Tuning a minibinder against immunity protein 35

The target is immunity protein 35 of a polymorphic toxin system from Actinocorallia, possibly a single domain of it.

Target sequence: MSRLEYLEDLGRELAGLGVGARVVSGEVPVLRVENPGPPVLDEVVGCEFGPGGALWFFWVGAGVLLAPVGEVGAARERVALVLAMAEGAES

Starting binder: MSRRERKIRRDIRAIEKFLENYEEMRGMVEEMIERNREERRRRGGGSEEQERRADEEEEALKGQLEHMRKKKEAVERELERLRRL

Structure prediction before any mutation:
């Protein structure tokens, strides 16, 4: 499974929670996860090799590991936790 | 109030709510790390595979804390900018 396909899988998991996300295929594919409100609250997830040569989702802005790509449910939960910080902001 | 002013006010409120939630969510992630460590101690270690997964889990949760910290800093800079408008 390619980096693009892994990011698409995560996007589908987030869509199941009602979270908008889209894959952006510039120089390196990323998944842009949108919050209601200002763009600074959006999240960007990439897909890169991490420890042991395994492929991981990672937080693009911070450059830190998010979850192994085989753990899409864990990735979803971790993204959702950060999004929950902003979910009460729009009202 | 103009449409632009209403958008700025909405953005400020959204950022303020994010900042209000930050400490609680950080605490939840720290609790997840501690629960992972406690479970490892309770089982007395485990197979090589179990320990590798536990290491990966802790590293991911620490990464989440760092991501949240950097996000907080970026959000604080944006709040300062918006308040000057």
């Amino acid at each position: 499974m390619s980096r693009l396909e892994y990011l698409e899988d995560l996007g589908r998991e987030l869509a199941g929670l009602g979270v908008g996300a889209r894959v952006v295929s510039g120089e390196v594919p990323v998944l842009r996860v949108e919050n209601p409100g200002p763009p600074v609250l959006d999240e960007v997830v990439g897909c890169e090799f991490g420890p042991g040569g395994a492929l991981w989702f990672f937080w693009v802005g911070a450059g830190v590991l998010l979850a192994p790509v085989g753990e899409v449910g864990a990735a979803r939960e971790r993204v959702a936790l950060v999004l929950a910080m902003a979910e009460g902001a729009e009202s | 109030m103009s449409r632009r002013e209403r958008k700025i006010r909405r953005d400020i409120r959204a950022i303020e709510k994010f900042l209000e939630n930050y400490e609680e969510m950080r605490g939840m992630v720290e609790e997840m790390i501690e629960r992972n460590r406690e479970e490892r101690r309770r089982r007395g270690g485990g197979s090589e595979e179990q320990e590798r997964r536990a290491d990966e889990e802790e590293e991911a949760l620490k990464g989440q804390l760092e991501h949240m910290r950097k996000k907080k800093e970026a959000v604080e800079r944006e709040l300062e900018r918006l308040r000057r408008l």

Every structure and binding effect described here is computed, and none has been measured.

1. What happens when the starting binder takes Arg13Lys, Tyr22Arg and Ala60Lys together? Result: The mutant is disfavored by the calculation. In helix 1, position 13 stays off the target, while Arg22 trades tyrosine's contact with target Met85 for a salt bridge to Glu43 and a backbone hydrogen bond to Val82. In helix 2, Lys60 meets target Trp56 but brings its positive charge near target Arg78. Repulsion may contribute, though the binder also shifts and no swap can be blamed alone.

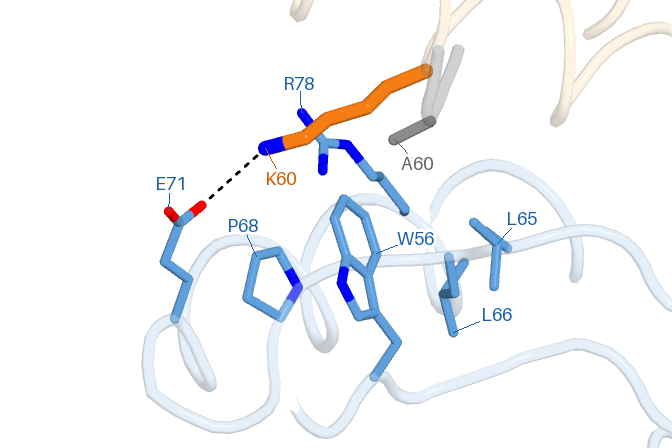
Ala60Lys near target Trp56, Leu65 and Arg78, with the old side chain gray, the new one orange and target residues blue. Dashes in these pictures mark polar contacts in a single prediction; the description keeps to bonds found in a majority of the models.

2. How does Glu59His, in helix 2, compare with the starting design? Result: It is predicted to be tolerated, with no clear gain. The glutamate makes no lasting contact, whereas the histidine ring rests against target Leu65. That extra touch apparently adds little, and the start remains the running best.

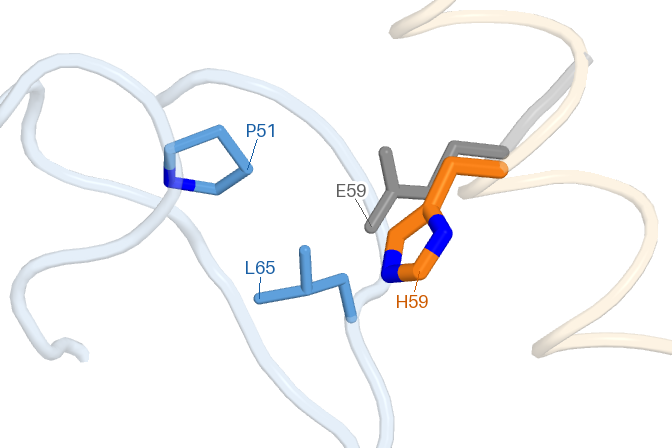
Glu59His beside target Pro51 and Leu65.

3. What about Glu59Asp at the same spot? Result: By the model, binding is about as likely as before. Aspartate keeps the charge on a shorter side chain and, like glutamate, does not engage the target. Position 59 seems permissive, and Glu59 stays.

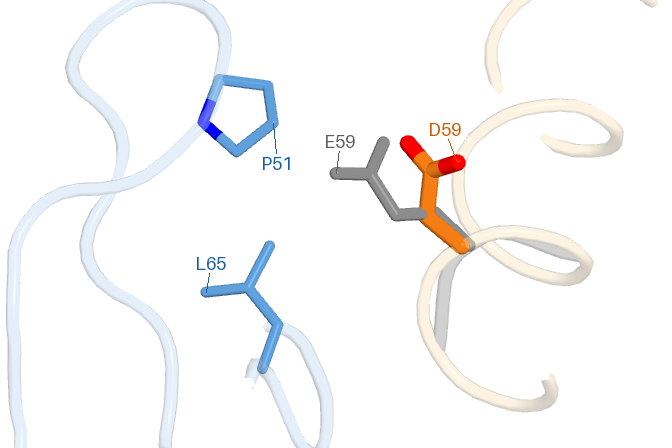
Glu59Asp beside target Pro51 and Leu65.

4. What does Gly27Arg do in helix 1? Result: This swap is predicted to be advantageous, and the mutant becomes the running best. Neither residue contacts the target, but the interface rearranges nearby. Binder Phe18 leaves target Met85 for Leu83 and Ala84, binder Asn21 hydrogen-bonds to the Ala84 backbone, and contacts with target Val40 and Gly88 from helix 1 fade. Arginine suits a helix better than flexible glycine, so the benefit may be indirect.

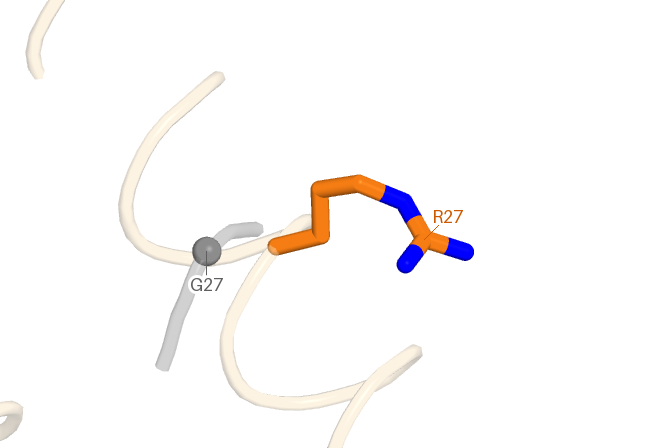
Gly27Arg, with no target residue close enough to draw.

5. How does Ile15Val fare in helix 1? Result: The mutant is less likely to bind, by the model, and is set aside. Binder Ile15 touches target Pro38 and Leu41, while valine, one carbon smaller, reaches only Pro38. This greasy patch probably rewards the longer side chain.

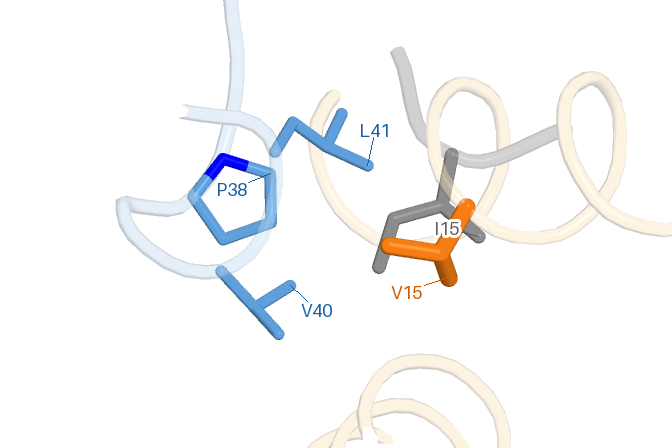
Ile15Val near target Pro38, Val40 and Leu41.

6. What comes of combining Met25Phe, Glu56Trp and Gly63Met? Result: The trio is predicted to be severely damaging. In helix 1, Phe25 keeps methionine's contacts with target Leu81 and Ala84 and adds Met85. In helix 2, Trp56 meets target Pro51 and Trp56, as the glutamate does, and Met63 reaches target Val64 and Leu65. Binder Asn21 stops nestling against Ala84. The added bulk may fit poorly, but the contacts offer no clear explanation or single culprit.

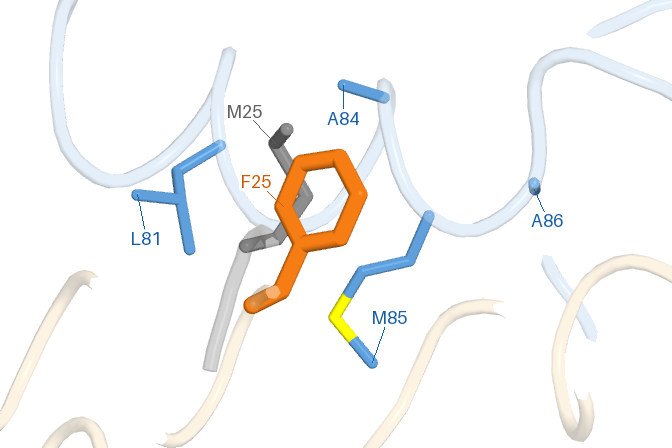
Met25Phe near target Leu81, Ala84 and Met85.

7. What is the effect of Phe18Tyr in helix 1? Result: The calculation has no real preference, so the running best stands. Tyrosine lies against the same target residues as phenylalanine: Leu41, Leu83 and Ala84. The ring seems to do the work, with room to spare for a hydroxyl.

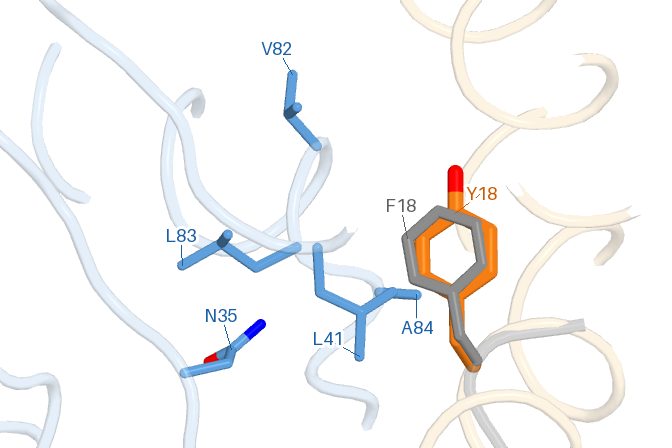
Phe18Tyr among target Leu41, Leu83 and Ala84.

8. How do Ala14Lys, Gln64Ala and Leu85Gln behave together? Result: The calculation strongly disfavors this mutant. Lys14 leans on target Pro38, in a loop that alanine only grazes, and the binder's terminal position 85 stays clear of the target. In helix 2, Ala64 gives up glutamine's hydrogen bond to the target Arg78 backbone and its contacts with Arg78 and Val82. Binder Phe18 also slips off Leu83 and Ala84. Emptying position 64 is a plausible cause, but is not tested alone.

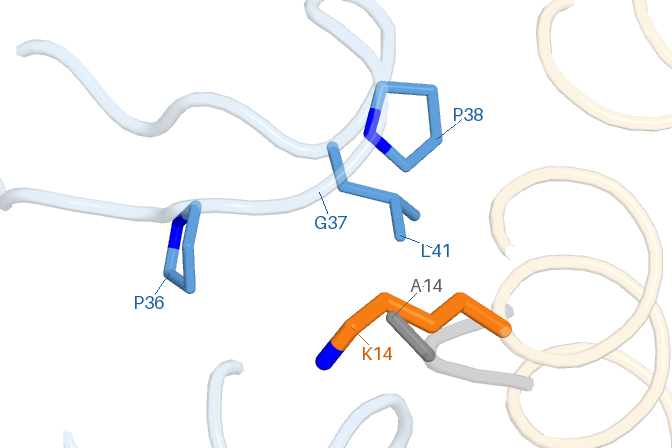
Ala14Lys beside target Pro36, Gly37, Pro38 and Leu41.

9. What follows from Glu57Ala in helix 2? Result: This single swap is predicted to be highly damaging. Binder Glu57 forms a salt bridge with target Arg78, which alanine merely brushes, and binder Phe18 again leaves target Leu83 and Ala84. The bridge appears to be worth much more than any relief from removing a negative charge near target Glu71.

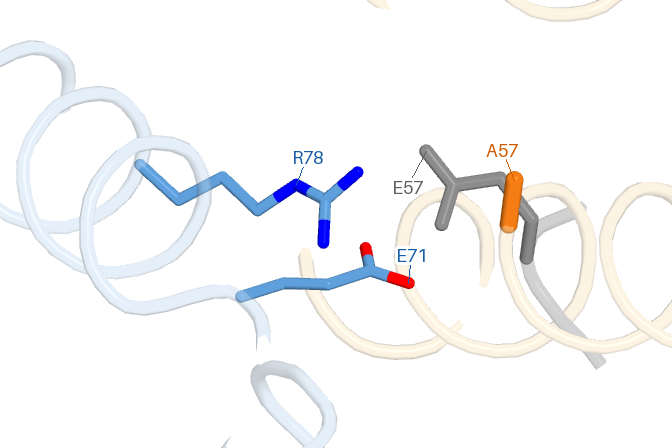
Glu57Ala near target Glu71 and Arg78.

10. And Phe18Gln, back in helix 1? Result: By the model, this mutant is far less likely to bind. Glutamine keeps target Leu41 and hydrogen-bonds to the Val82 backbone, but loses Leu83 and Ala84. Binder Asn21 lets go of Ala84 too. Since tyrosine is tolerated here, the likely problem is losing a broad ring against nonpolar side chains.

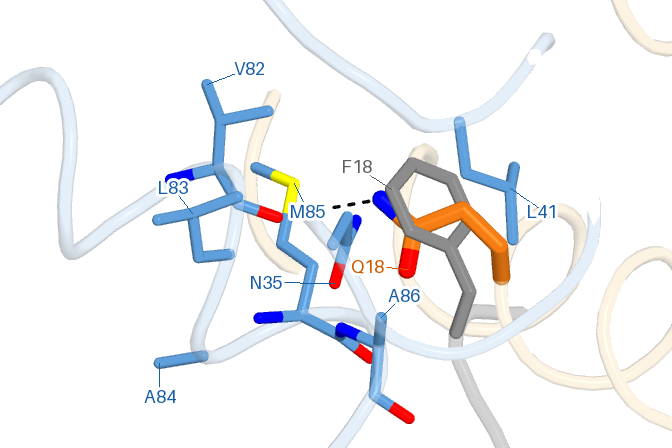
Phe18Gln near target Leu41, Val82, Leu83 and Ala84.

11. What do Phe18Glu, Glu56Arg and Val75Ile do as a set? Result: They are heavily disfavored by the calculation. Binder Glu18 abandons target Leu41, Leu83 and Ala84 for Met85. In helix 2, Arg56 keeps target Trp56 but loses Pro51, and Ile75 keeps target Val40 but loses Leu41. A charge replacing the ring at 18 would fit the glutamine result, although the other swaps may share the cost.

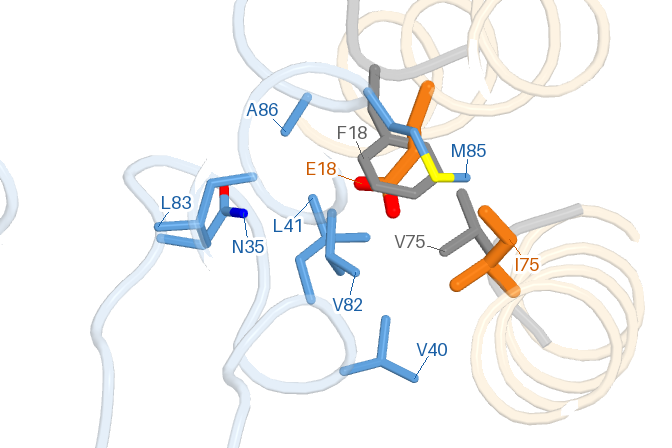
Phe18Glu and Val75Ile near target Val40, Leu41, Leu83 and Met85.

12. Where do Phe18Tyr, Met25Ala and Gln64Asn lead? Result: The combination is favored by the calculation and becomes the running best. Tyr18 preserves the ring's contacts, and little Ala25 still touches target Leu81 and Ala84. Asn64 leaves target Arg78 and Val82 to hydrogen-bond with Trp59 and the Leu65 backbone, while binder Ala60 settles against target Trp56. Phe18Tyr alone is neutral, which points toward the smaller side chains at 25 and 64, perhaps allowing a closer fit, without separating their effects.

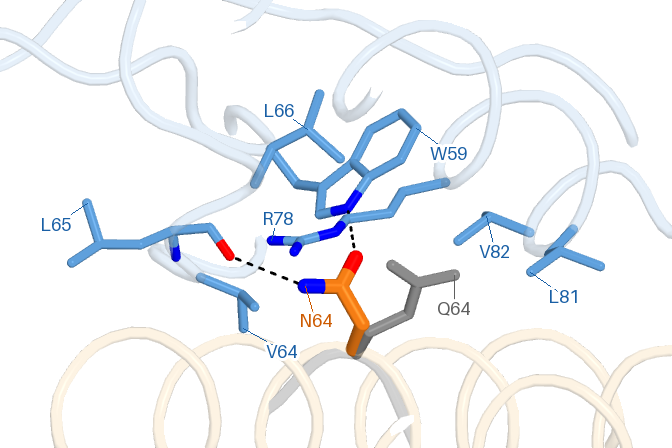
Gln64Asn among target Trp59, Leu65, Arg78 and Val82.

13. What does the charge reversal Arg35Glu do in helix 1? Result: It is predicted to be neutral and is not kept. Neither side chain holds on to the target, which probably explains the indifference to charge. Elsewhere, binder Lys71 regains a hydrogen bond to the target Asp42 backbone without evident benefit.

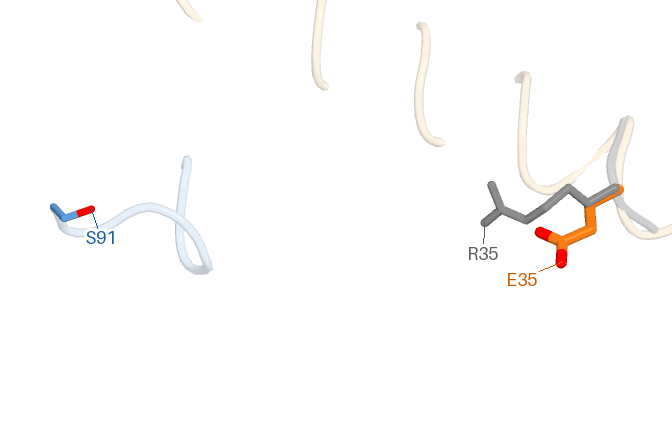
Arg35Glu with target Ser91.

14. How does Asp11Glu compare, early in helix 1? Result: The predicted chance of binding hardly moves. Aspartate touches target Gly37 and Pro38, and the longer glutamate only Pro38. Either acid seems acceptable beside this loop, and Asp11 stays.

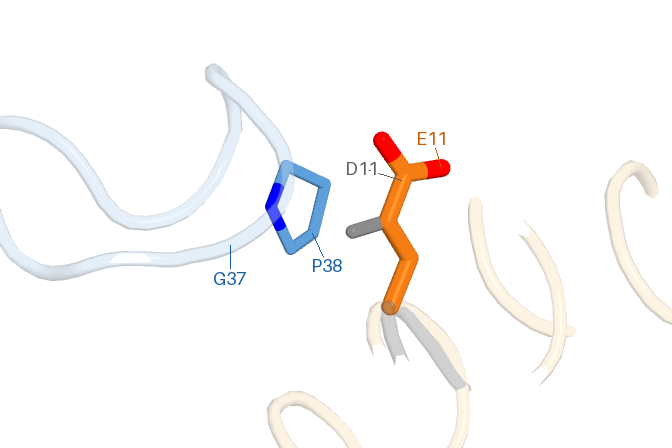
Asp11Glu beside target Gly37 and Pro38.

15. What about Met28Leu, also in helix 1? Result: The model treats it as tolerated, leaving the running best unchanged. Both side chains sit against target Leu81, so one medium-sized hydrophobic residue can apparently stand in for the other.

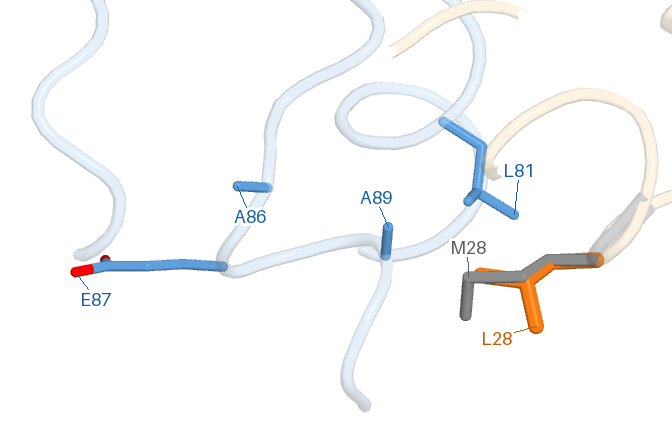
Met28Leu near target Leu81, Ala86, Glu87 and Ala89.

16. What happens with Glu24Gln, Asn64Leu and Glu78Arg? Result: The mutant comes out about level in the calculation and is not adopted. In helix 1, Gln24 skims target Ala86 and Ala89, where glutamate has no lasting contact. In helix 2, Leu64 exchanges asparagine's hydrogen bonds for contacts with target Trp59, Arg78 and Val82, and binder Arg78 touches target Val40 just as glutamate does. Nonpolar contact may substitute for hydrogen bonding at 64, though the swaps could offset one another.

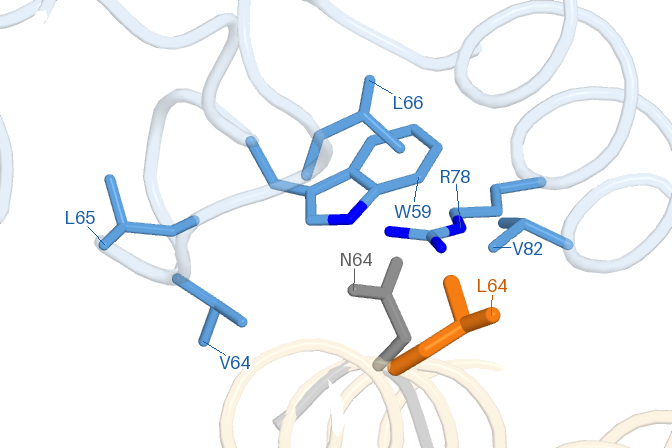
Asn64Leu among target Trp59, Leu65, Arg78 and Val82.

The overall best is mutant 12, which carries Phe18Tyr, Met25Ala, Gly27Arg and Gln64Asn. It is predicted to be far more likely to bind than the start, and its modelled interface is confident.

Final binder: MSRRERKIRRDIRAIEKYLENYEEARRMVEEMIERNREERRRRGGGSEEQERRADEEEEALKGNLEHMRKKKEAVERELERLRRL

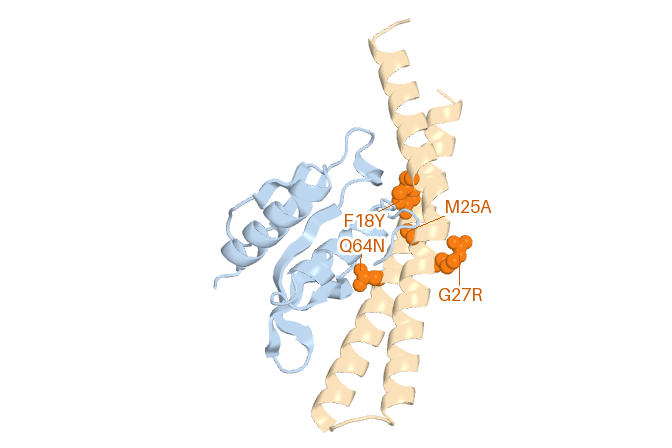
The final complex, with the target pale blue, the binder pale orange and the side chains that differ from the start as orange spheres.

So what does this target want? The predictions most clearly favor an aromatic ring at binder position 18, against target Leu41, Leu83 and Ala84, and glutamate at 57, paired with target Arg78. They prefer isoleucine to valine at 15, beside target Pro38, and arginine to glycine at 27, perhaps for the helix's sake.

With less certainty, they favor alanine at 25 and a side chain at 64 that reaches target Trp59, either asparagine or possibly leucine. Methionine or leucine at 28 covers target Leu81. In the final model, binder Asn21 hydrogen-bonds to the target Ala84 backbone, His67 and Lys71 engage target Glu43, and Val75 meets target Val40 and Leu41, though none of these is tested alone. Positions 11, 35 and 59 accept the swaps tried.

The calculations argue against replacing the ring at 18 with a flexible polar side chain or removing the acid at 57. Lysine at 60, alanine at 64 and added bulk at 25, 56 and 63 are also suspect, but only on the evidence of combined swaps.